# Side-chain swaps in a minibinder for a STAS/SEC14 domain protein

The target is a STAS/SEC14 domain-containing protein from a Betaproteobacteria bacterium.

Target sequence: MQYKIAMESGFLRADLLERETAEETRRFLRAVVFESVRHRCPRVLVHVRSSKTLFTVERYGVLETFKRLASDPAHRIALVGDTVEMGMSHDYVALLARQQGITLRNFQNEPQAIEWVRDRRQPEERRHQSEQTAGAPLERRQNQRRKPPADGSPDPTPA

Starting binder, the first template: MKKLEKKIRKALKKFKKLVKKSGSKELRKLYRKFKNQFEKKIKKIGSEKDIENLRDFYKFLKDFVYVLKKQ

Backbone model:
């Protein structure tokens, strides 16, 4: 197994080569999360090449590892594989991830994955939260309109 | 082998029903991938390794259908 993890413009690229075992998968994903935290980048592309297809992914803590990225609401995890069966494995991971609130998608090619993982639009939950706040009585709408200047509201000085 | 083929066809039928019930284009694409892979594997069976590969495929398909039913 070999891997390379590098910060790109707007996302972390993680290339995995010749992965054959669940332990190799765990070791790789731990490195990905470490680099994601270190770079403060919750947007990760994982490209898997020349690797064995693992069909029992839930036994190897893959989703538990990705769950750490999901604490950031801006997270996005893109998976790309080089075979039809690897893509089917990634589709299974995406199905399980959806059940756990992890924003993860499988792609057939890198260009589509990069486009999606770099998308900076607010998550639907953030937009929904903003709408709930904005749906408050007129007082709160007026406050939002009048608060662009937060107008010298003193910052509380930390102790 | 005939028993395994029948089990896979049954699981694919269950998958197809779930796809129709959901109306999801993404699930329909995935169903077609499973069906096409099954047909390829059946056509090229010539060794014990090919049969083991088909058993692994069945196990994966069965687990996938189970997860879909839980949703």
């Amino acid at each position: 197994m070999q891997y390379k993890i590098a910060m790109e413009s707007g996302f972390l690229r993680a290339d995995l080569l010749e992965r054959e075992t669940a332990e190799e998968t765990r070791r790789f994903l731990r490195a990905v999360v470490f680099e994601s935290v270190r770079h403060r980048c919750p947007r990760v592309l994982v490209h898997v090449r020349s690797s064995k297809t693992l069909f029992t992914v839930e036994r190897y803590g893959v989703l538990e590892t990705f769950k750490r990225l999901a604490s950031d609401p801006a997270h996005r995890i893109a998976l790309v594989g080089d075979t039809v069966e690897m893509g089917m494995s990634h589709d299974y991971v995406a199905l399980l991830a959806r059940q756990q609130g992890i924003t993860l998608r499988n792609f057939q090619n890198e260009p589509q994955a990069i486009e999606w993982v770099r998308d900076r639009r607010q998550p639907e939950e953030r937009r929904h939260q903003s709408e709930q706040t904005a749906g408050a009585p007129l007082e709160r709408r007026q406050n939002q309109r009048r608060k662009p200047p937060a107008d010298g509201s003193p910052d509380p000085t930390p102790a | 082998m005939k028993k395994l083929e029948k089990k896979i066809r049954k699981a694919l039928k269950k998958f197809k029903k779930l796809v129709k019930k959901s109306g999801s284009k993404e699930l329909r694409k995935l169903y077609r991938k499973f069906k096409n892979q099954f047909e390829k594997k059946i056509k090229k069976i010539g060794s014990e390794k090919d049969i083991e590969n088909l058993r692994d495929f069945y196990k994966f398909l069965k687990d996938f259908v189970y997860v879909l039913k839980k949703q």

Every structure and change in binding described here is predicted, not measured.

## F64T

Binder F64, in helix 3, rests against target Y92 and L95. Which is predicted to bind more tightly, the F64T variant or the template?

Neither; they look equivalent, and the template stays. Threonine keeps Y92 but loses L95, so the ring seems dispensable in this design.

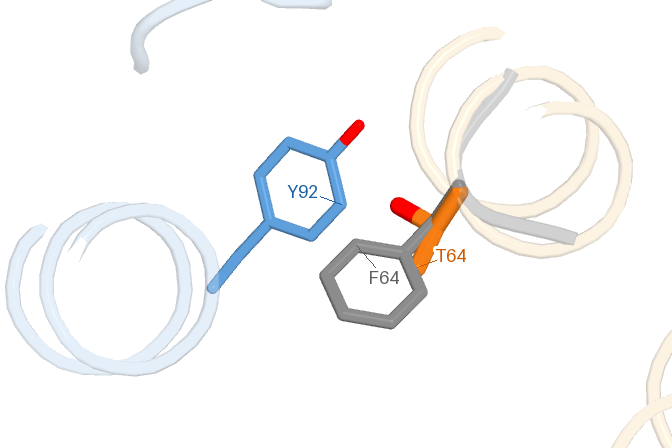
F64T beside target Y92, with the old side chain gray, the new one orange and target residues blue. These views use one predicted model apiece and draw its polar contacts as dashes; some don't hold up in repeat predictions, and the text doesn't count them.

## E26D, F57W and V67I

Binder E26, in helix 2, has no lasting contact; in helix 3, F57 grazes target M88 and V67 meets target Y92 and L96. Do these swaps weaken or strengthen the predicted grip?

It is essentially unchanged, so none is kept. D26 reaches target L95 and forms a salt bridge with R98, W57 brushes target E85, and I67 meets target F55, T56 and Y92. Binder Q37 loses target V84. Gains and losses may cancel.

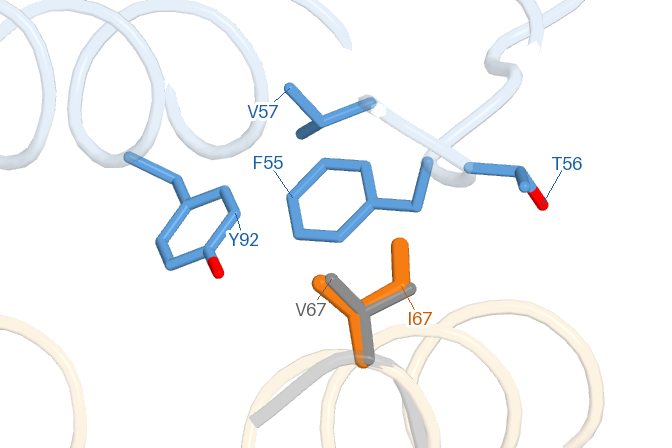
V67I with target F55, T56, V57 and Y92.

## D63G

Binder D63, in helix 3, only skims target Y92. Does D63G hurt or help predicted binding?

Neither, and the template stands. Glycine also skims Y92, suggesting that the aspartate side chain contributes little.

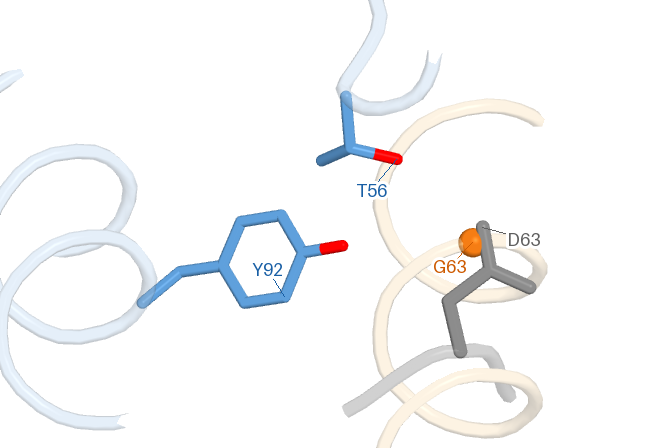
D63G with target T56 and Y92.

## K41A and N53D

Binder K41, in helix 2, forms a salt bridge with target E85, while N53, in helix 3, has no regular partner. What consequence do these swaps have for binding?

Predicted binding becomes weaker, and both are dropped. The variant cannot be placed reliably. Removing a positive charge and adding a negative one may disfavor the approach to E85, though neither swap is tested alone.

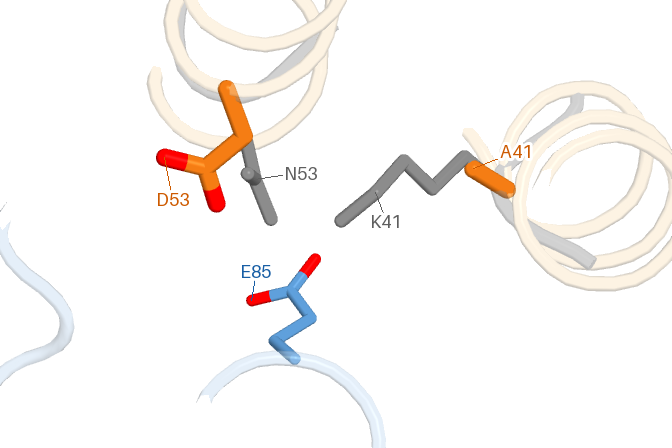
K41A and N53D with target E85.

## L30I

Binder L30, in helix 2, lies against target D91. Does L30I make a better or a worse binder?

A far better one, by prediction, and it becomes the template. Isoleucine still meets D91, but the binder shifts and its F64 now reaches D91 too. Branching nearer the backbone may seat the helices better, although the contacts hardly explain so large a gain.

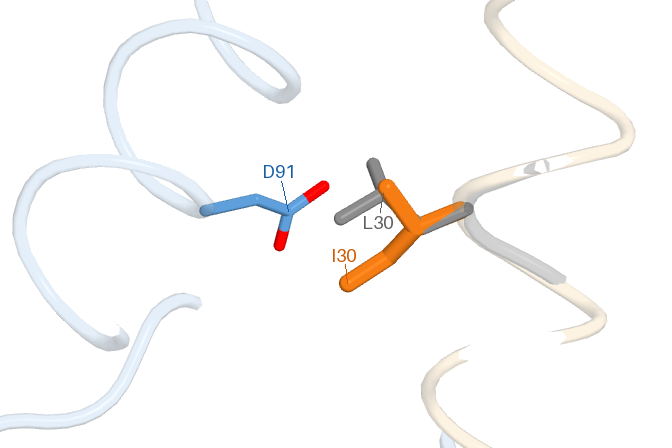
L30I against target D91.

## N36Y and Q37V

In binder helix 2, N36 has no stable contact and Q37 touches target V84 and M88. Do these swaps raise, lower or preserve predicted binding?

They preserve it and are not adopted. Y36 finds no partner, while V37 keeps both contacts and adds target E85. As the binder moves, its K33 gains target V84 and its Q71 loses target Q99. Position 37 apparently tolerates a small nonpolar residue.

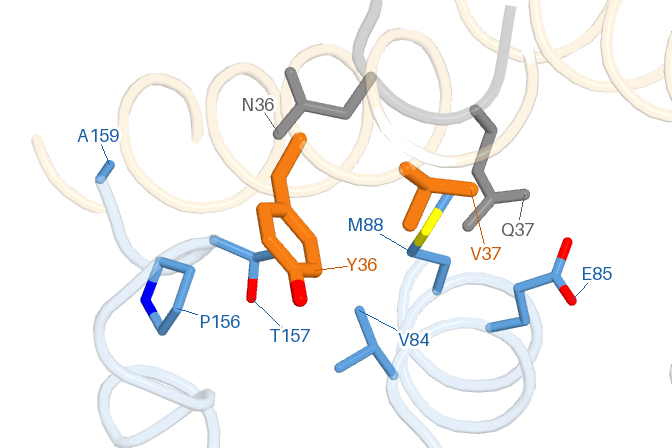
Q37V and N36Y with target V84, E85, M88, P156, T157 and A159.

## I30F, D56F and Q71N

Binder I30 meets target D91, D56 in helix 3 brushes target F55, and Q71, at the C-terminus, lies against target L95 and Q99. Which should bind more tightly, this variant or the template?

The template, by a wide predicted margin, so it stays. No dependable binding position emerges. The new rings may crowd the interface, or the shorter N71 may fall short of its partners; the effects cannot be separated.

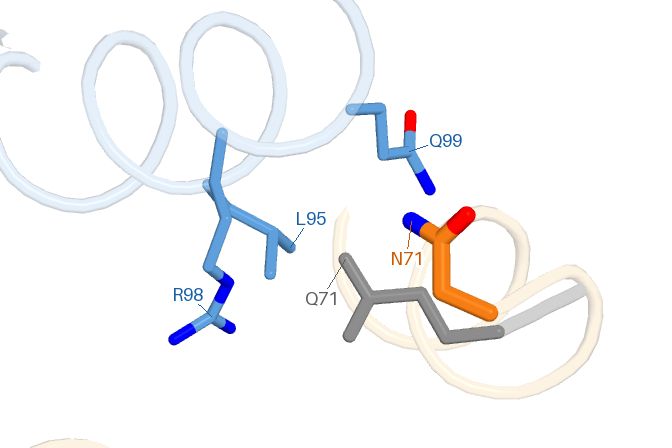
Q71N with target L95, R98 and Q99.

## K33R

Binder K33, in helix 2, lies along target M88 and forms a salt bridge with target D91. Does K33R weaken or strengthen the grip?

It weakens the modelled grip and is discarded. Arginine keeps the bridge but loses M88, and a new backbone hydrogen bond between binder V67 and target Q99 does not compensate. Lysine's hydrocarbon stretch probably matters alongside its charge.

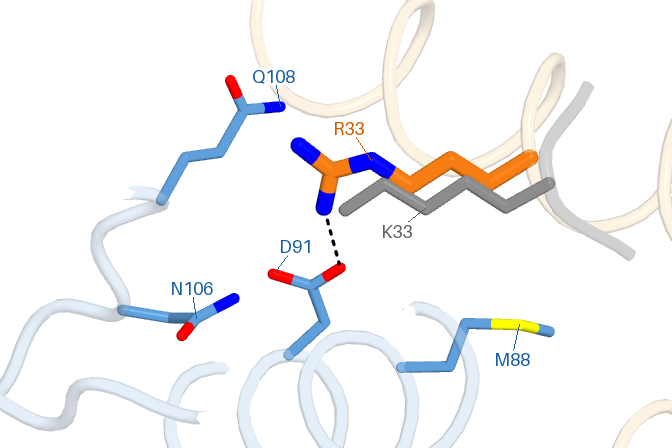
K33R with target M88, D91, N106 and Q108.

## Q71H

Binder Q71 touches target L95 and Q99 from the end of the chain. Does Q71H hurt or help?

It hurts predicted binding, so glutamine stays. Histidine only grazes Q99, and binder L68 also loses target L95. Glutamine's flexible reach may help hold this end against the target.

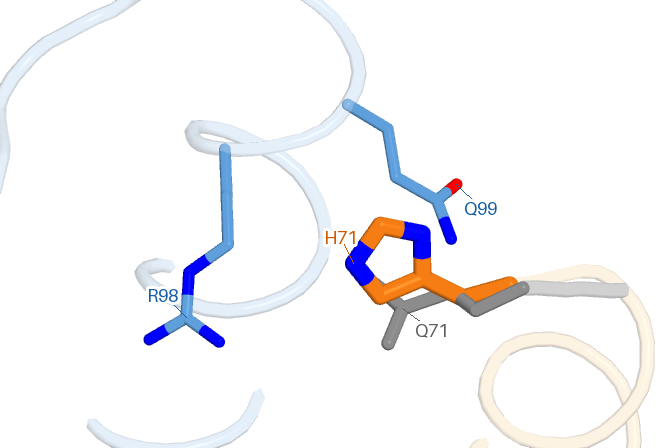
Q71H with target R98 and Q99.

## E26A and F57Y

In this template, binder E26 forms a salt bridge with target R98, and F57 lightly touches target M88. What do these swaps do to binding?

Computed binding weakens, and neither is kept. Both new residues lack lasting contacts. The binder shifts, its F60 gaining target S89 and its L68 losing target L95. The missing bridge is a plausible cause, but tyrosine could share the blame.

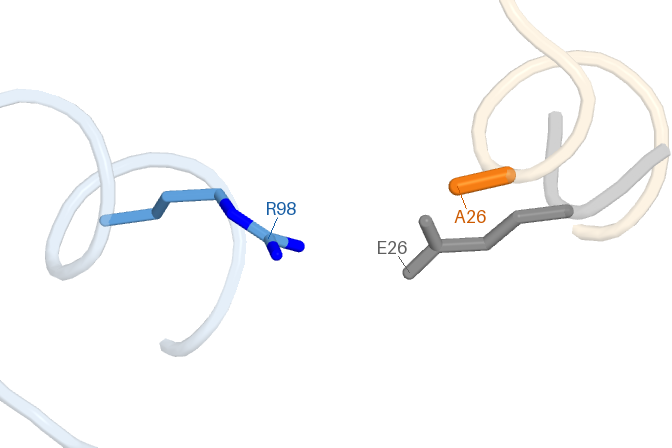
E26A with target R98.

## L68F

Binder L68, near the end of helix 3, sits against target L95. Is the L68F variant a better or a worse binder?

It is predicted to be far worse, and leucine stays. Phenylalanine makes no sustained contact, the binder moves, and its F64 loses target D91. The rigid ring probably cannot fit where leucine does.

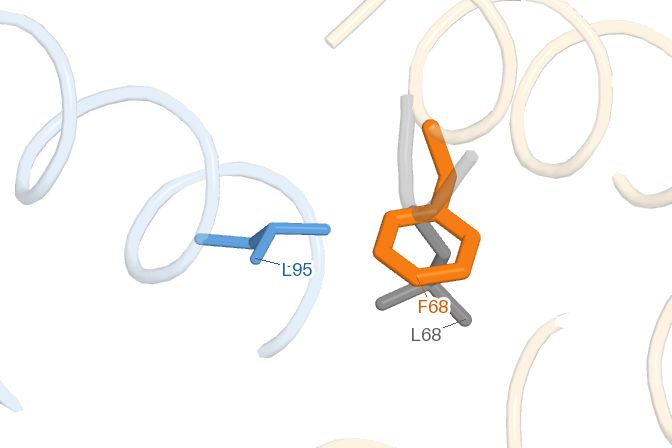
L68F with target L95.

## K25H

Binder K25, in helix 2, has no persistent target contact. Does K25H raise, lower or preserve binding?

Predicted binding is preserved, and the template remains. The binder shifts, but histidine also finds no partner, as expected for a position outside the interface.

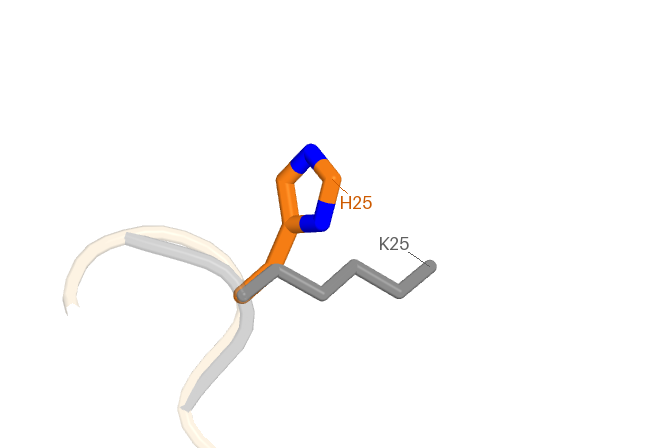
K25H, with no target residue close enough to draw.

## E48Q and F60L

In binder helix 3, E48 has no regular contact, while F60 nestles against target F55, M88 and Y92. Which is expected to bind more tightly, this variant or the template?

The variant, which becomes the new template. Q48 remains unengaged, while L60 keeps the ring's partners and adds target S89. The binder resettles: its D56 and F57 now press on target F55 and M88 respectively, though its D63 nears the like-charged target E58 and its Q71 loosens from target Q99. The smaller leucine may allow closer seating, but E48Q's change of charge could also contribute.

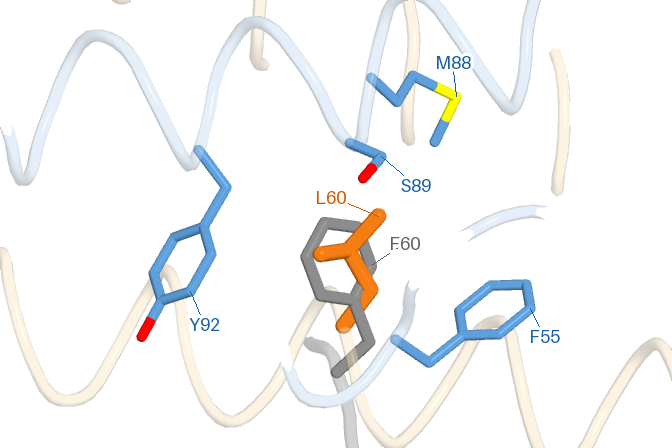
F60L among target F55, M88, S89 and Y92.

## Q37E

Binder Q37 rests on target V84 and M88. Does Q37E weaken or strengthen the grip?

It weakens the predicted grip and is left behind. Glutamate keeps the same contacts, which points to charge. Since neutral valine was tolerated, an acid may be unwelcome on this nonpolar patch beside target E85.

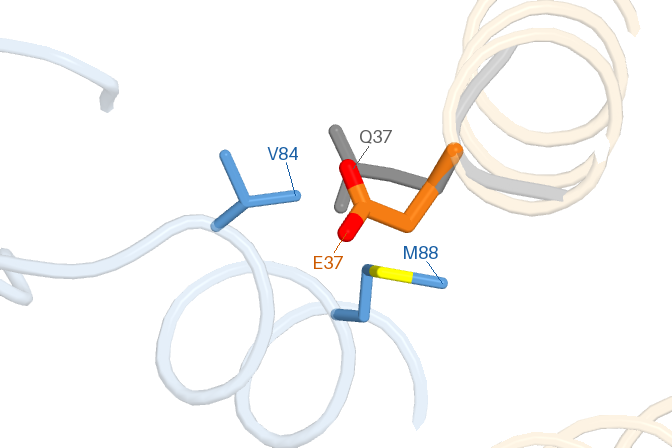
Q37E with target V84 and M88.

## D63Y and L68F

Binder D63 now touches target Y92 and lies near target E58, while L68 meets target L95. Do these swaps hurt or help?

They hurt predicted binding badly and are dropped. The modelled placement is unreliable. L68F alone was already very damaging, so this says little about tyrosine at 63.

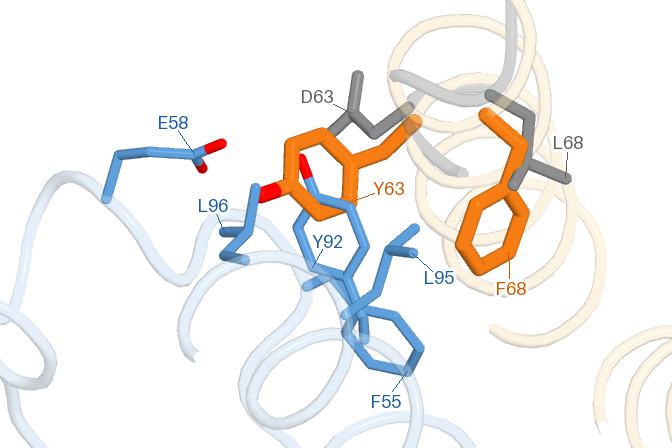
D63Y and L68F with target F55, E58, Y92, L95 and L96.

## K33F

Binder K33 still contacts target M88 and pairs with target D91. What consequence does K33F have?

Predicted binding becomes much weaker, so lysine stays. No trustworthy arrangement of the complex is found. Phenylalanine cannot form the salt bridge, and arginine kept it yet also fell short, so this site seems to need both charge and a slender chain.

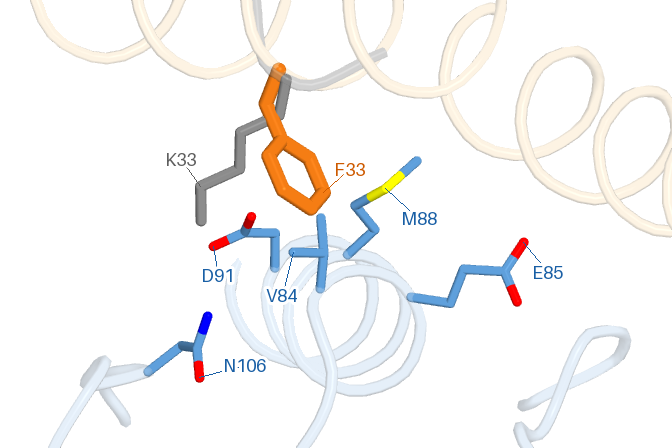
K33F with target V84, E85, M88, D91 and N106.

## L60A and Q71M

Binder L60 sits among target F55, M88, S89 and Y92, while Q71 now just brushes target L95 and Q99. Do these swaps make a better or a worse binder?

A far worse one in the prediction, and neither is retained. Where it would sit is uncertain. Alanine probably leaves a gap in the hydrophobic center, although methionine's part is unknown.

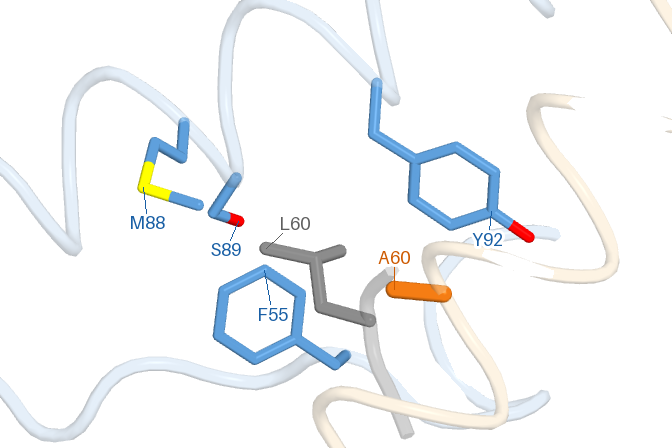
L60A with target F55, M88, S89 and Y92.

## F57L

Binder F57 leans on target M88. Does F57L raise, lower or preserve binding?

It raises predicted binding, giving a new template. Leucine keeps M88 as the binder shifts; binder K41 now lies against target E85, and binder D63 escapes target E58. A compact aliphatic chain may fit better than a ring, consistent with the lack of gains in the tryptophan and tyrosine variants.

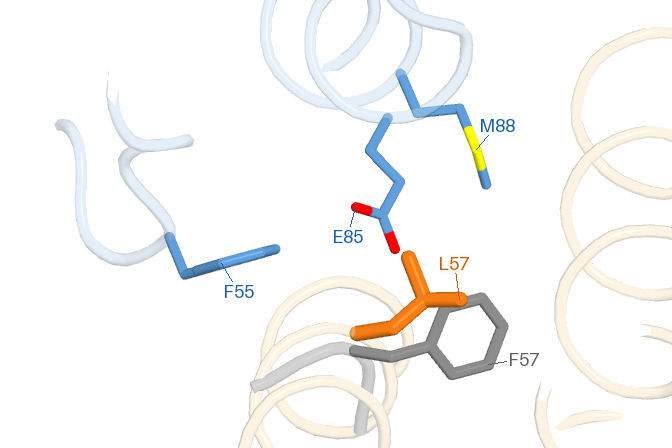
F57L with target F55, E85 and M88.

## K29D, D56G and D63K

Binder K29, in helix 2, grazes target D155 and T157, D56 meets target F55, and D63 touches target Y92. Which is predicted to bind more tightly, this variant or the template?

The variant, and all its swaps are kept. D29 has no lasting contact and G56 only skims F55, while K63 lies along target T56 and Y92, despite the like-charged target R59 nearby. Lysine's longer reach may help, as may removing acids from helix 3, but no swap can be credited individually.

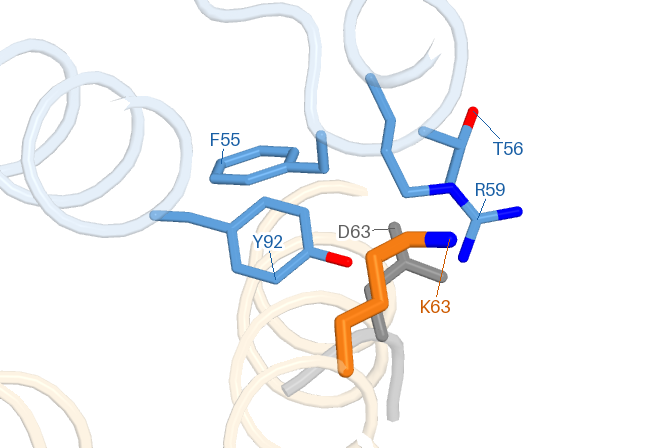
D63K with target F55, T56, R59 and Y92.

## The resulting design

The last template is the best overall, carrying K29D, L30I, E48Q, D56G, F57L, F60L and D63K. Its interface is modelled with confidence, and it is predicted to bind far better than the starting design.

Final sequence: MKKLEKKIRKALKKFKKLVKKSGSKELRDIYRKFKNQFEKKIKKIGSQKDIENLRGLYKLLKKFVYVLKKQ

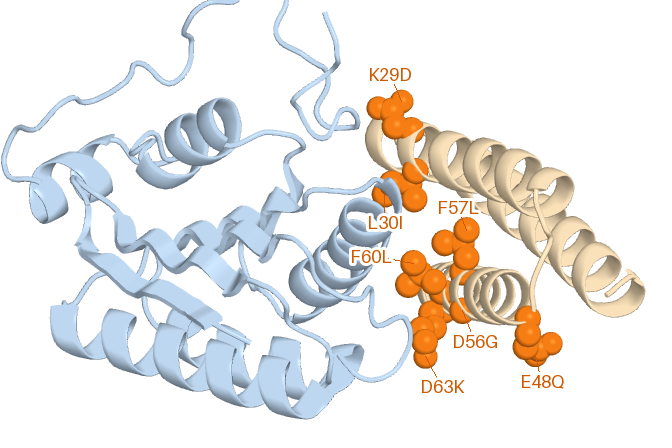
The final complex, with the target pale blue, the binder pale orange and side chains that differ from the start as orange spheres.

## What this target wants

The predictions favor medium-sized aliphatic side chains against the patch formed by target F55, M88, Y92 and L95, with leucine at binder positions 57, 60 and 68. Binder F34, F64 and V67 complete that surface, though 64 accepted threonine in the starting design. Isoleucine at binder 30, against target D91, gives the largest predicted gain of any single swap.

Around the patch, the models favor complementary charges: binder K33 with target D91, binder K41 with target E85, and binder E26 with target R98. Binder 37 suits a neutral residue over target V84 and M88. In the final model, binder N53 also hydrogen-bonds to target E85, and binder K63 covers target T56 and Y92.

In the binder, the predictions argue against phenylalanine at 33 or 68, arginine at 33, glutamate at 37 and histidine at 71. Less certainly, because other swaps came with them, they discourage alanine at 26, 41 or 60 and a ring at 30.